Mutating a minibinder against restriction endonuclease subunit S

The target is restriction endonuclease subunit S from Lachnospiraceae, or possibly one domain of it.

Target sequence: MNKWTYTTLGKISEIITGPFGSQLHQSDYVEQGIPVVMPQDIDNRKVNYASINYVSNEDAIRLERYKTIINDILYARRGDVEKHAFIKEKDNGVLCGTGCLRVRITTSEVEPEFISFFLNREETRKWLVTHAVGTNMPNLNTDILSDVPIAYPLLEEQRRIVQVLNSLDEKIALNSAVNDNLPHQSLMVA

Starting binder sequence: MEENRKILEKAYRAFQDSFLDFFFGGSYEGDEEIYEKAFEFFEEVAAEMIKIFDEDEKERRKKR

Predicted structure:
């Protein structure tokens, strides 16, 4: 029986905020380019591209410190603070937006995708909502996110767990003819 | 068709929560054989759910 390690998210990751508003303005957005993930683009461990904003390649270079890599985790800083997106190969290089936080796993003791599934547990989602600052609009920061309780078994067990969950997650995702289960942009305005 | 996908996704979410909760709480002392059988049970349920998703995918392709 594997012994589980207990720690906090901040002890196994680097957490940064997205760019300040002075670094990325609405006038910087273009119709085609490098996607910028904002809080509204985070949906159930995935990036939603339906209404995503883009920046030019030149601006993406300027904002390189906010680029994601595979296995990064993005949280919304405001609103639905309990939701995150897990960056997969198809998402590699999207920018962490102004209203988001980027979590990057820094230890070889964990599979980043195991942590993403762990963070999606009801208990963790409730923890985030309860500890977020503000009564009317929850606000998440790097200190709060750093304190999220984490538990994990040895890597072999993490991989076996992830294999089970990913096999199902992939099936749910594959049957979308242009995201049949995602609301159209007009439905999100209401 | 969208209703079938909603049912399958709801079933997956219930499975995900139960599967992760099985492991939460850390180390198990005692009978490793029982722990392994319980893990295998979850693996079998996942395999059965995959078959159901595969059948749903086949039905959607027939309509294309």
């Amino acid at each position: 029986m594997n012994k589980w390690t207990y720690t906090t998210l901040g002890k196994i990751s680097e957490i940064i905020t997205g760019p300040f508003g002075s670094q990325l303005h609405q006038s910087d957005y273009v119709e085609q380019g490098i996607p910028v993930v904002m809080p509204q683009d985070i949906d159930n461990r995935k990036v939603n591209y339906a209404s995503i904003n883009y920046v030019s390649n030149e601006d993406a270079i300027r904002l390189e410190r906010y680029k994601t890599i595979i296995n990064d985790i993005l949280y919304a800083r405001r609103g639905d603070v309990e939701k995150h997106a897990f960056i997969k190969e198809k998402d590699n290089g999207v920018l962490c937006g102004t209203g988001c936080l980027r979590v990057r796993i820094t230890t070889s003791e964990v599979e980043p995708e195991f942590i993403s599934f762990f963070l999606n547990r009801e208990e963790t989602r409730k923890w985030l909502v309860t500890h977020a600052v503000g009564t009317n609009m929850p606000n998440l920061n790097t200190d709060i996110l750093s304190d999220v309780p984490i538990a994990y078994p040895l890597l072999e067990e993490q991989r076996r767990i992830v294999q089970v969950l990913n096999s199902l997650d992939e099936k749910i995702a594959l049957n979308s003819a242009v995201n049949d289960n995602l609301p159209h942009q007009s439905l999100m305005v209401a | 068709m969208e209703e079938n996908r909603k049912i399958l996704e709801k079933a997956y979410r219930a499975f995900q929560d139960s599967f992760l909760d099985f492991f939460f709480g850390g180390s198990y002392e005692g009978d490793e054989e029982i722990y392994e059988k319980a893990f295998e049970f979850f693996e079998e349920v996942a395999a059965e759910m995959i078959k159901i998703f595969d059948e749903d995918e086949k039905e959607r392709r027939k309509k294309r």

Every structure and outcome here is a computer prediction, and none has been confirmed by experiment.

In round 1, the predicted effect of E32W+E36T on binding is negative. In the starting binder, Glu32 hydrogen-bonds to the backbone of target Met1, and Glu36 forms a salt bridge with target Arg160. Neither replacement is charged, so losing these polar links may be the cost, but the variant cannot be placed reliably on the target. The starting binder remains the working design.

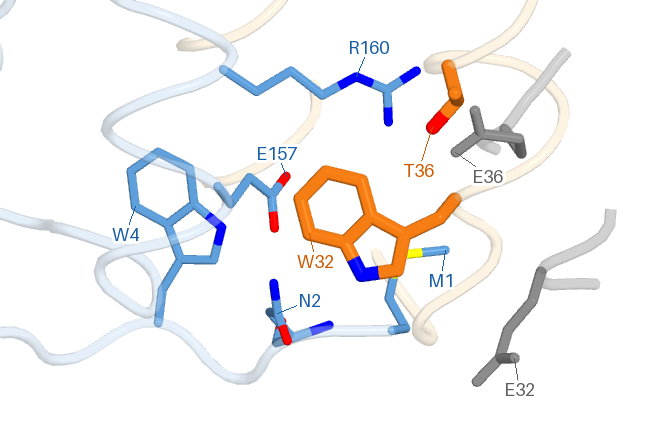
E32W+E36T laid onto the earlier pose near target Met1 and Arg160, with old side chains gray, new ones orange and target residues blue. Here and below, any dashes link polar atoms that lie close in one sampled model; only those that persist from model to model count as bonds in the text.

In round 2, the F15Q+F19E variant is predicted to associate less readily than the working design. Binder Phe15 and Phe19 together cover a hydrophobic helical face of the target, made of Ile161, Val164, Leu165 and Leu168. The variant's pose is uncertain, but burying an amide and a charge there would probably cost their hydration with little in return. Both mutations are dropped.

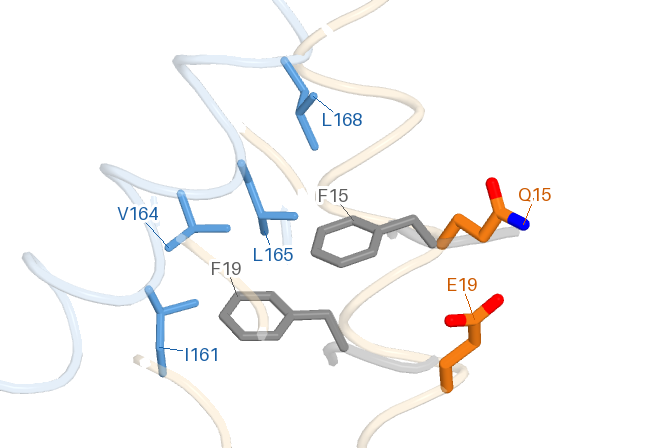
F15Q+F19E laid onto the earlier pose beside target Ile161, Val164, Leu165 and Leu168.

Consider S27Y+E32L+F39W in round 3. Predicted affinity is sharply lowered, and the set is discarded. Binder Ser27 only grazes target Asn2 and Lys3, Glu32 bonds to target Met1, and Phe39 lies against target Arg160 and Ile161. Larger rings may crowd these sites, and leucine has no side-chain hydrogen bond to offer, but no dependable pose emerges to settle the cause.

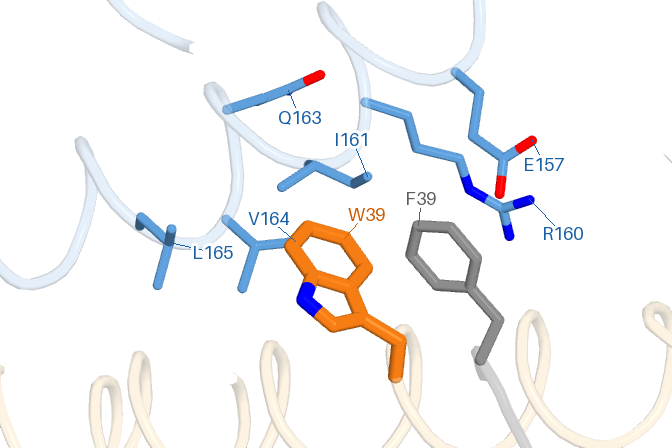
F39W laid onto the earlier pose among target Glu157, Arg160, Ile161 and Val164.

When F15H+F19Y enters the binder in round 4, predicted affinity falls. Both positions stay aromatic, yet each brings polar atoms toward the target's hydrophobic face around Val164 and Leu165. The binding geometry is again unresolved. Together with round 2, this suggests that the patch prefers wholly nonpolar rings, and both phenylalanines stay.

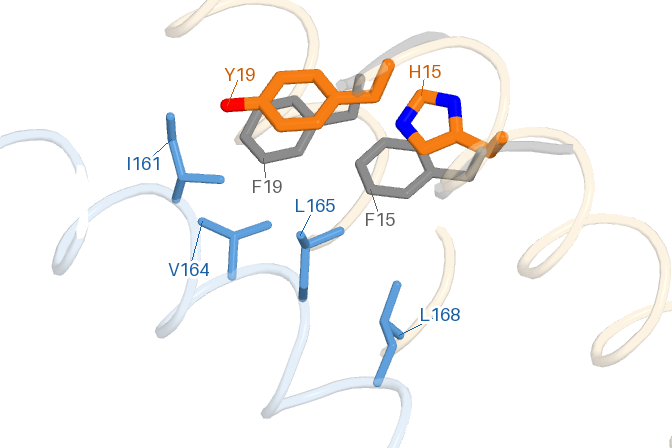
F15H+F19Y beside target Ile161, Val164, Leu165 and Leu168.

Round 5 brings R5F+F24A+R60Q, which renders the modelled binder stickier toward the target. Binder Arg5 and Arg60 both give up hydrogen bonds to the backbone of target Asn175. The new Phe5 spreads over target Asn175, Ser176 and Asn179, while Gln60 finds no lasting partner. Where Phe24 met target Phe118 and Arg121, Ala24 touches target Trp4. Binder Leu20 now reaches target Phe114, and binder Tyr35 hydrogen-bonds to Trp4, so removing a bulky ring may let the helices settle closer. No single mutation can be credited, and all three join the working design.

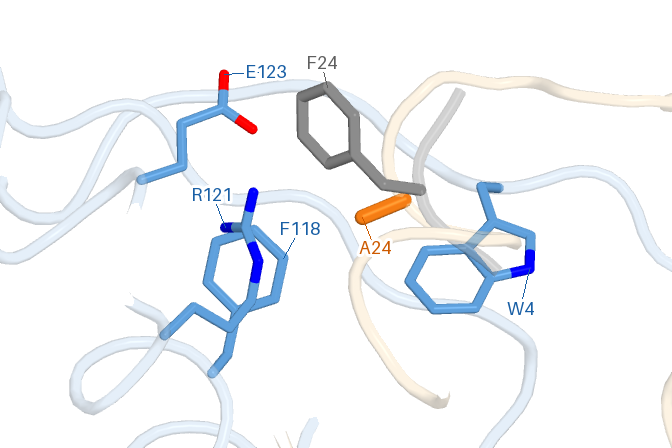
F24A with target Trp4, Phe118, Arg121 and Glu123.

In round 6, the computed effect of Y35W+A46V on binding is strongly negative. Binder Tyr35 hydrogen-bonds to target Trp4 and Glu157, and Ala46 sits against target Leu168. Tryptophan lacks the tyrosine hydroxyl, and both replacements need more room. With no trustworthy pose, lost bonds and crowding remain only possible explanations. Neither mutation is kept.

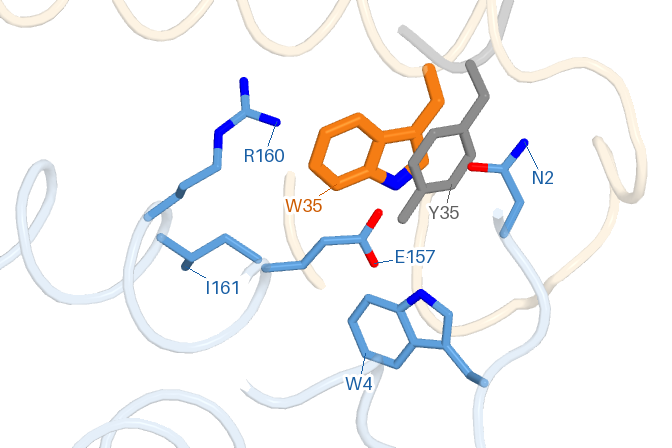
Y35W among target Asn2, Trp4, Glu157 and Arg160.

In round 7, the F5N+E43D variant is expected to associate about as readily as the working design. Binder Asn5 merely brushes target Asn175, and Asp43, shorter than glutamate, loses the salt bridge to target Arg160. Binder Arg13 trades a salt bridge with target Asp169 for a hydrogen bond to target Asn44. The contacts do not explain why these losses cost so little. The working design stays as it is.

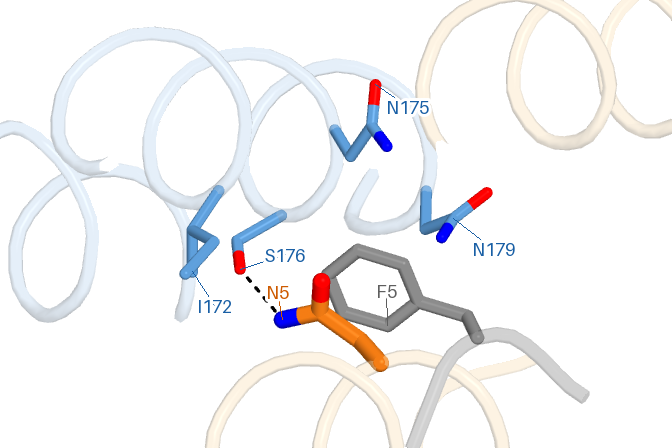
F5N near target Ile172, Asn175, Ser176 and Asn179.

Consider Q16R+E32D+I50A in round 8. Predicted affinity is raised, and all three are carried forward. Binder Arg16 keeps the contact that glutamine made with target Leu165 and also hydrogen-bonds to the backbone of target Asn120, as suits a long side chain with a polar tip. Glu32 had only a faint hold on the target by this stage, whereas Asp32 hydrogen-bonds to target Asn2. Ile50 touched target Leu168, and Ala50 instead meets target Lys171. Binder Phe15 also gains contact with target Val164 and Leu165. New bonds and a closer fit could both contribute.

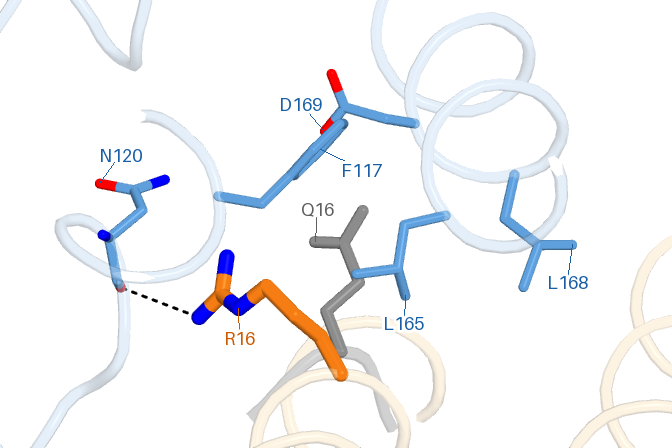
Q16R with target Phe117, Asn120, Leu165 and Asp169.

When F5A+E43D goes into the binder in round 9, predicted affinity falls, and the pair is set aside. Ala5 loses the hold of binder Phe5 on target Asn175 and Ser176, Asp43 again falls short of target Arg160, and binder Asp32 lets go of target Asn2. E43D was tolerated in round 7, which might implicate the alanine, but the working design has changed since then, so the comparison is imperfect.

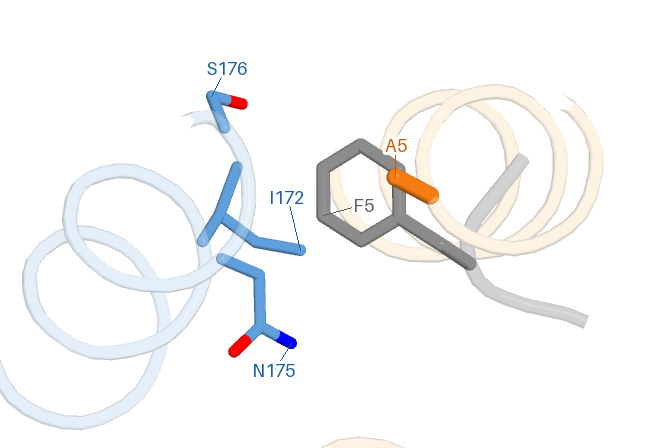
F5A near target Ile172, Asn175 and Ser176.

In round 10, N4T+E57I renders the modelled binder stickier, and both mutations are adopted. Binder position 4 stays clear of the target with either residue. Glu57 only skimmed target Leu174 and Asn175, whereas Ile57 nestles against both and against target Lys171. Binder Asp56 gains a hydrogen bond to Asn175 as well. A branched nonpolar side chain suits leucine and the hydrocarbon stem of lysine, making E57I the likelier contributor, although it is not tested alone.

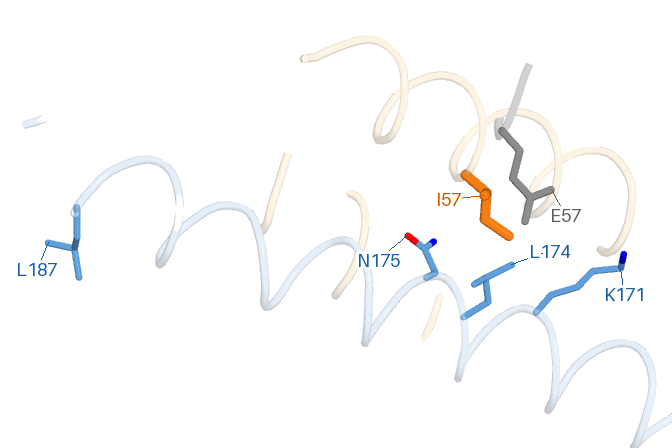
E57I with target Lys171, Leu174, Asn175 and Leu187.

In round 11, the predicted effect of Y12W+A50R on binding is strongly negative. Binder Tyr12 rests its ring on target Leu168 and Ile172 while hydrogen-bonding to target Asp169, a double role that tryptophan may be the wrong shape to fill. Arg50 would put a large positive side chain beside target Lys171. The variant has no reliable pose to confirm either idea, and it is rejected.

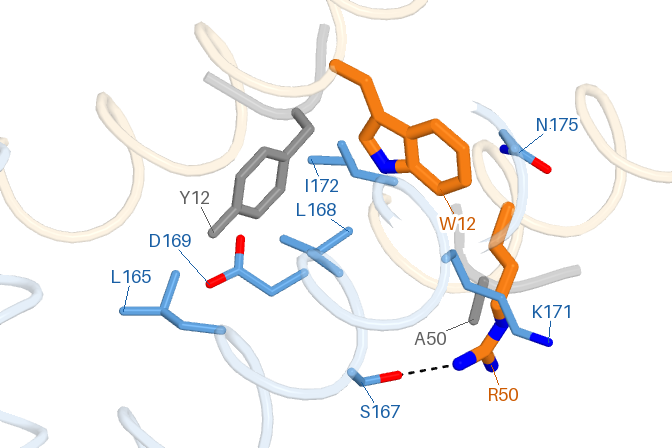
Y12W+A50R near target Leu168, Asp169, Lys171 and Ile172.

In round 12, the E2A+Y35F variant is predicted to associate less readily than the working design. Binder position 2 has no stable contact before or after. Phe35 still touches target Asn2 but loses the hydrogen bonds that Tyr35 made to target Trp4 and Glu157, and binder Asp56 loses its bond to target Asn175. The missing tyrosine hydroxyl is the likeliest cause, consistent with round 6. The pair is not retained.

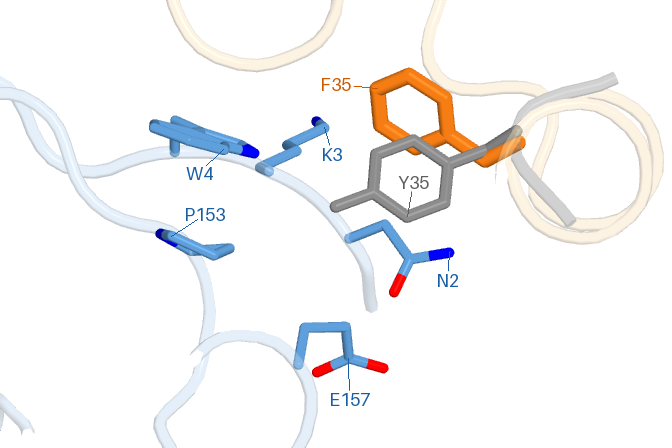
Y35F among target Asn2, Trp4, Pro153 and Glu157.

Consider F23W+E29P+M49Y in round 13. Expected affinity is greatly lowered, so none is kept. Binder Phe23 leans on target Trp4, Met49 leans on target Leu168, and Glu29, in the loop between the helices, lies just within reach of target Asn2. Bulkier rings may not fit, and proline may distort the loop, but the complex is too uncertain to tell.

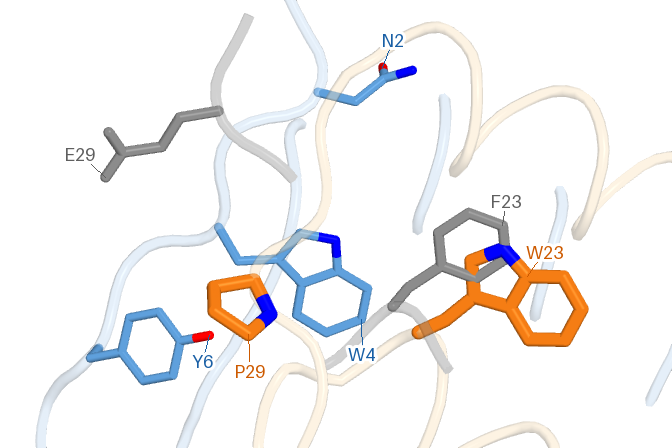
F23W+E29P near target Asn2, Trp4 and Tyr6.

When D21N+A24M enters the binder in round 14, predicted affinity falls steeply, and the pair is dropped. Asn21 loses the salt bridge that binder Asp21 made with target Arg121. Met24 reaches into a hydrophobic cluster of target Phe114, Phe117, Phe118 and Ile161, but gives up the contact of Ala24 with target Trp4 and its backbone hydrogen bond to target Tyr6. Binder Arg16 also parts from target Asn120. Methionine may wedge the binder out of position, a reminder that added hydrophobic contact need not improve a design.

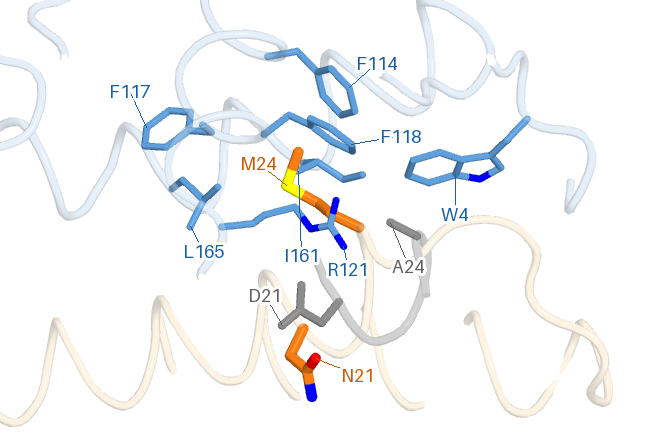
D21N+A24M with target Trp4, Phe114, Phe117, Phe118 and Arg121.

In round 15, E3K+D21N renders the modelled binder stickier, and both mutations pass into the working design. Binder position 3 remains off the target. Asn21 now replaces the salt bridge to target Arg121 with a hydrogen bond, and binder Tyr28 gains a bond to the backbone of target Asn2. These contacts do not clearly explain the gain, though a less negative binder may sit more comfortably near acidic target residues such as Glu123. Since D21N is tolerated here, A24M is the likelier source of the loss in round 14.

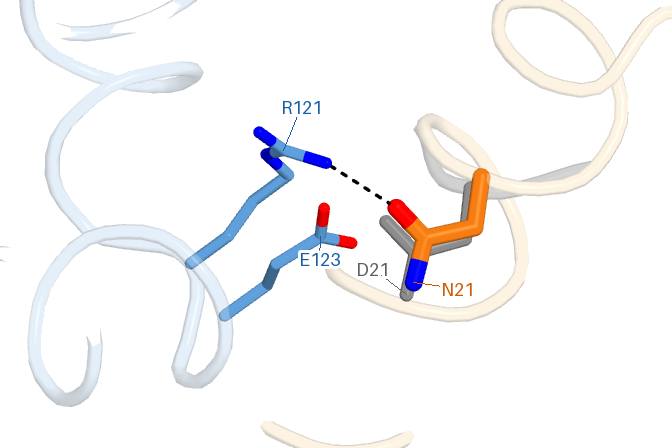
D21N beside target Arg121 and Glu123.

In round 16, the computed effect of E2S+S18A+I57L on binding is negative. Binder Ser2 gains a backbone hydrogen bond to target Asn179, and position 18 stays out of contact. Leu57 keeps target Leu174 and picks up target Val178, but leaves Lys171 and Asn175, while binder Tyr28 loses its bond to target Asn2. The branching of isoleucine may fit better here, though the mutations are not separated. None is carried forward.

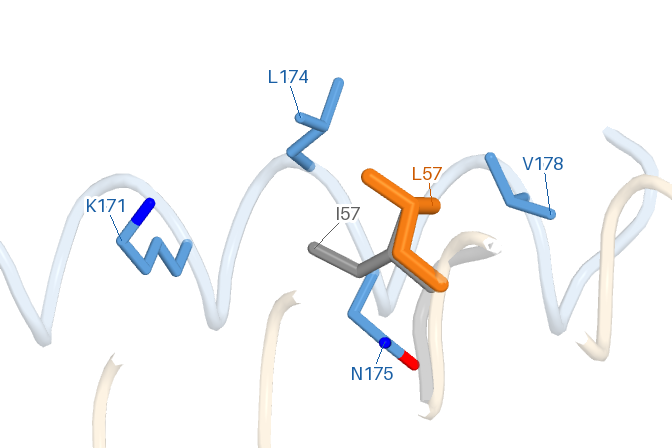
I57L with target Lys171, Leu174, Asn175 and Val178.

The best design is therefore that of round 15, carrying E3K+N4T+R5F+Q16R+D21N+F24A+E32D+I50A+E57I+R60Q. It is predicted to bind far better than the starting binder, with a confidently modelled interface.

Final binder sequence: MEKTFKILEKAYRAFRDSFLNFFAGGSYEGDDEIYEKAFEFFEEVAAEMAKIFDEDIKEQRKKR

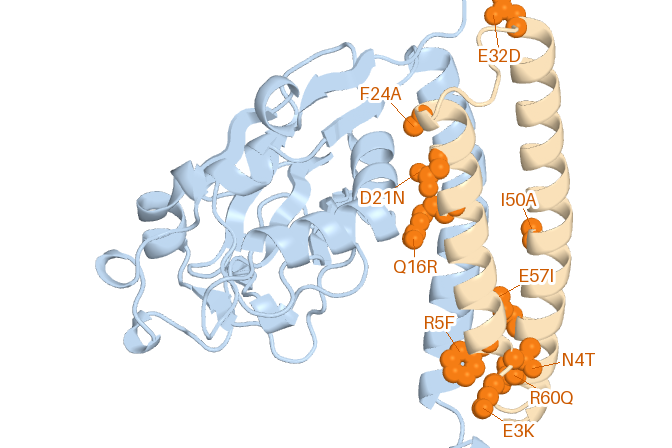
The final complex, with the target pale blue, the binder pale orange and side chains that differ from the start as orange spheres.

The predictions favor a binder that covers the target's hydrophobic stripe, from Ile161 to Ile172, with nonpolar side chains: Phe15, Phe19, Leu20, Phe39, Met49 and Phe53. They favor extending that cover with Ile57 at target Leu174 and keeping alanine at binder positions 24 and 50. Tyrosine suits binder positions 12 and 35, which combine ring contact with hydrogen bonds to target Asp169 and Trp4, respectively.

Around this core, the favored design has polar partners: binder Arg16 for target Asn120, Asn21 for target Arg121, Asp32 for target Asn2, Glu36 and Glu43 for target Arg160, and Asp54 for target Lys171. Binder positions 5 and 43 appear to allow some latitude. Although mutations are only ever tested in combination, the predictions argue against polar groups at binder positions 15 and 19, loss of the Tyr35 hydroxyl, large side chains at 24 and 50, and tryptophan in place of the rings at 12, 23, 35 and 39.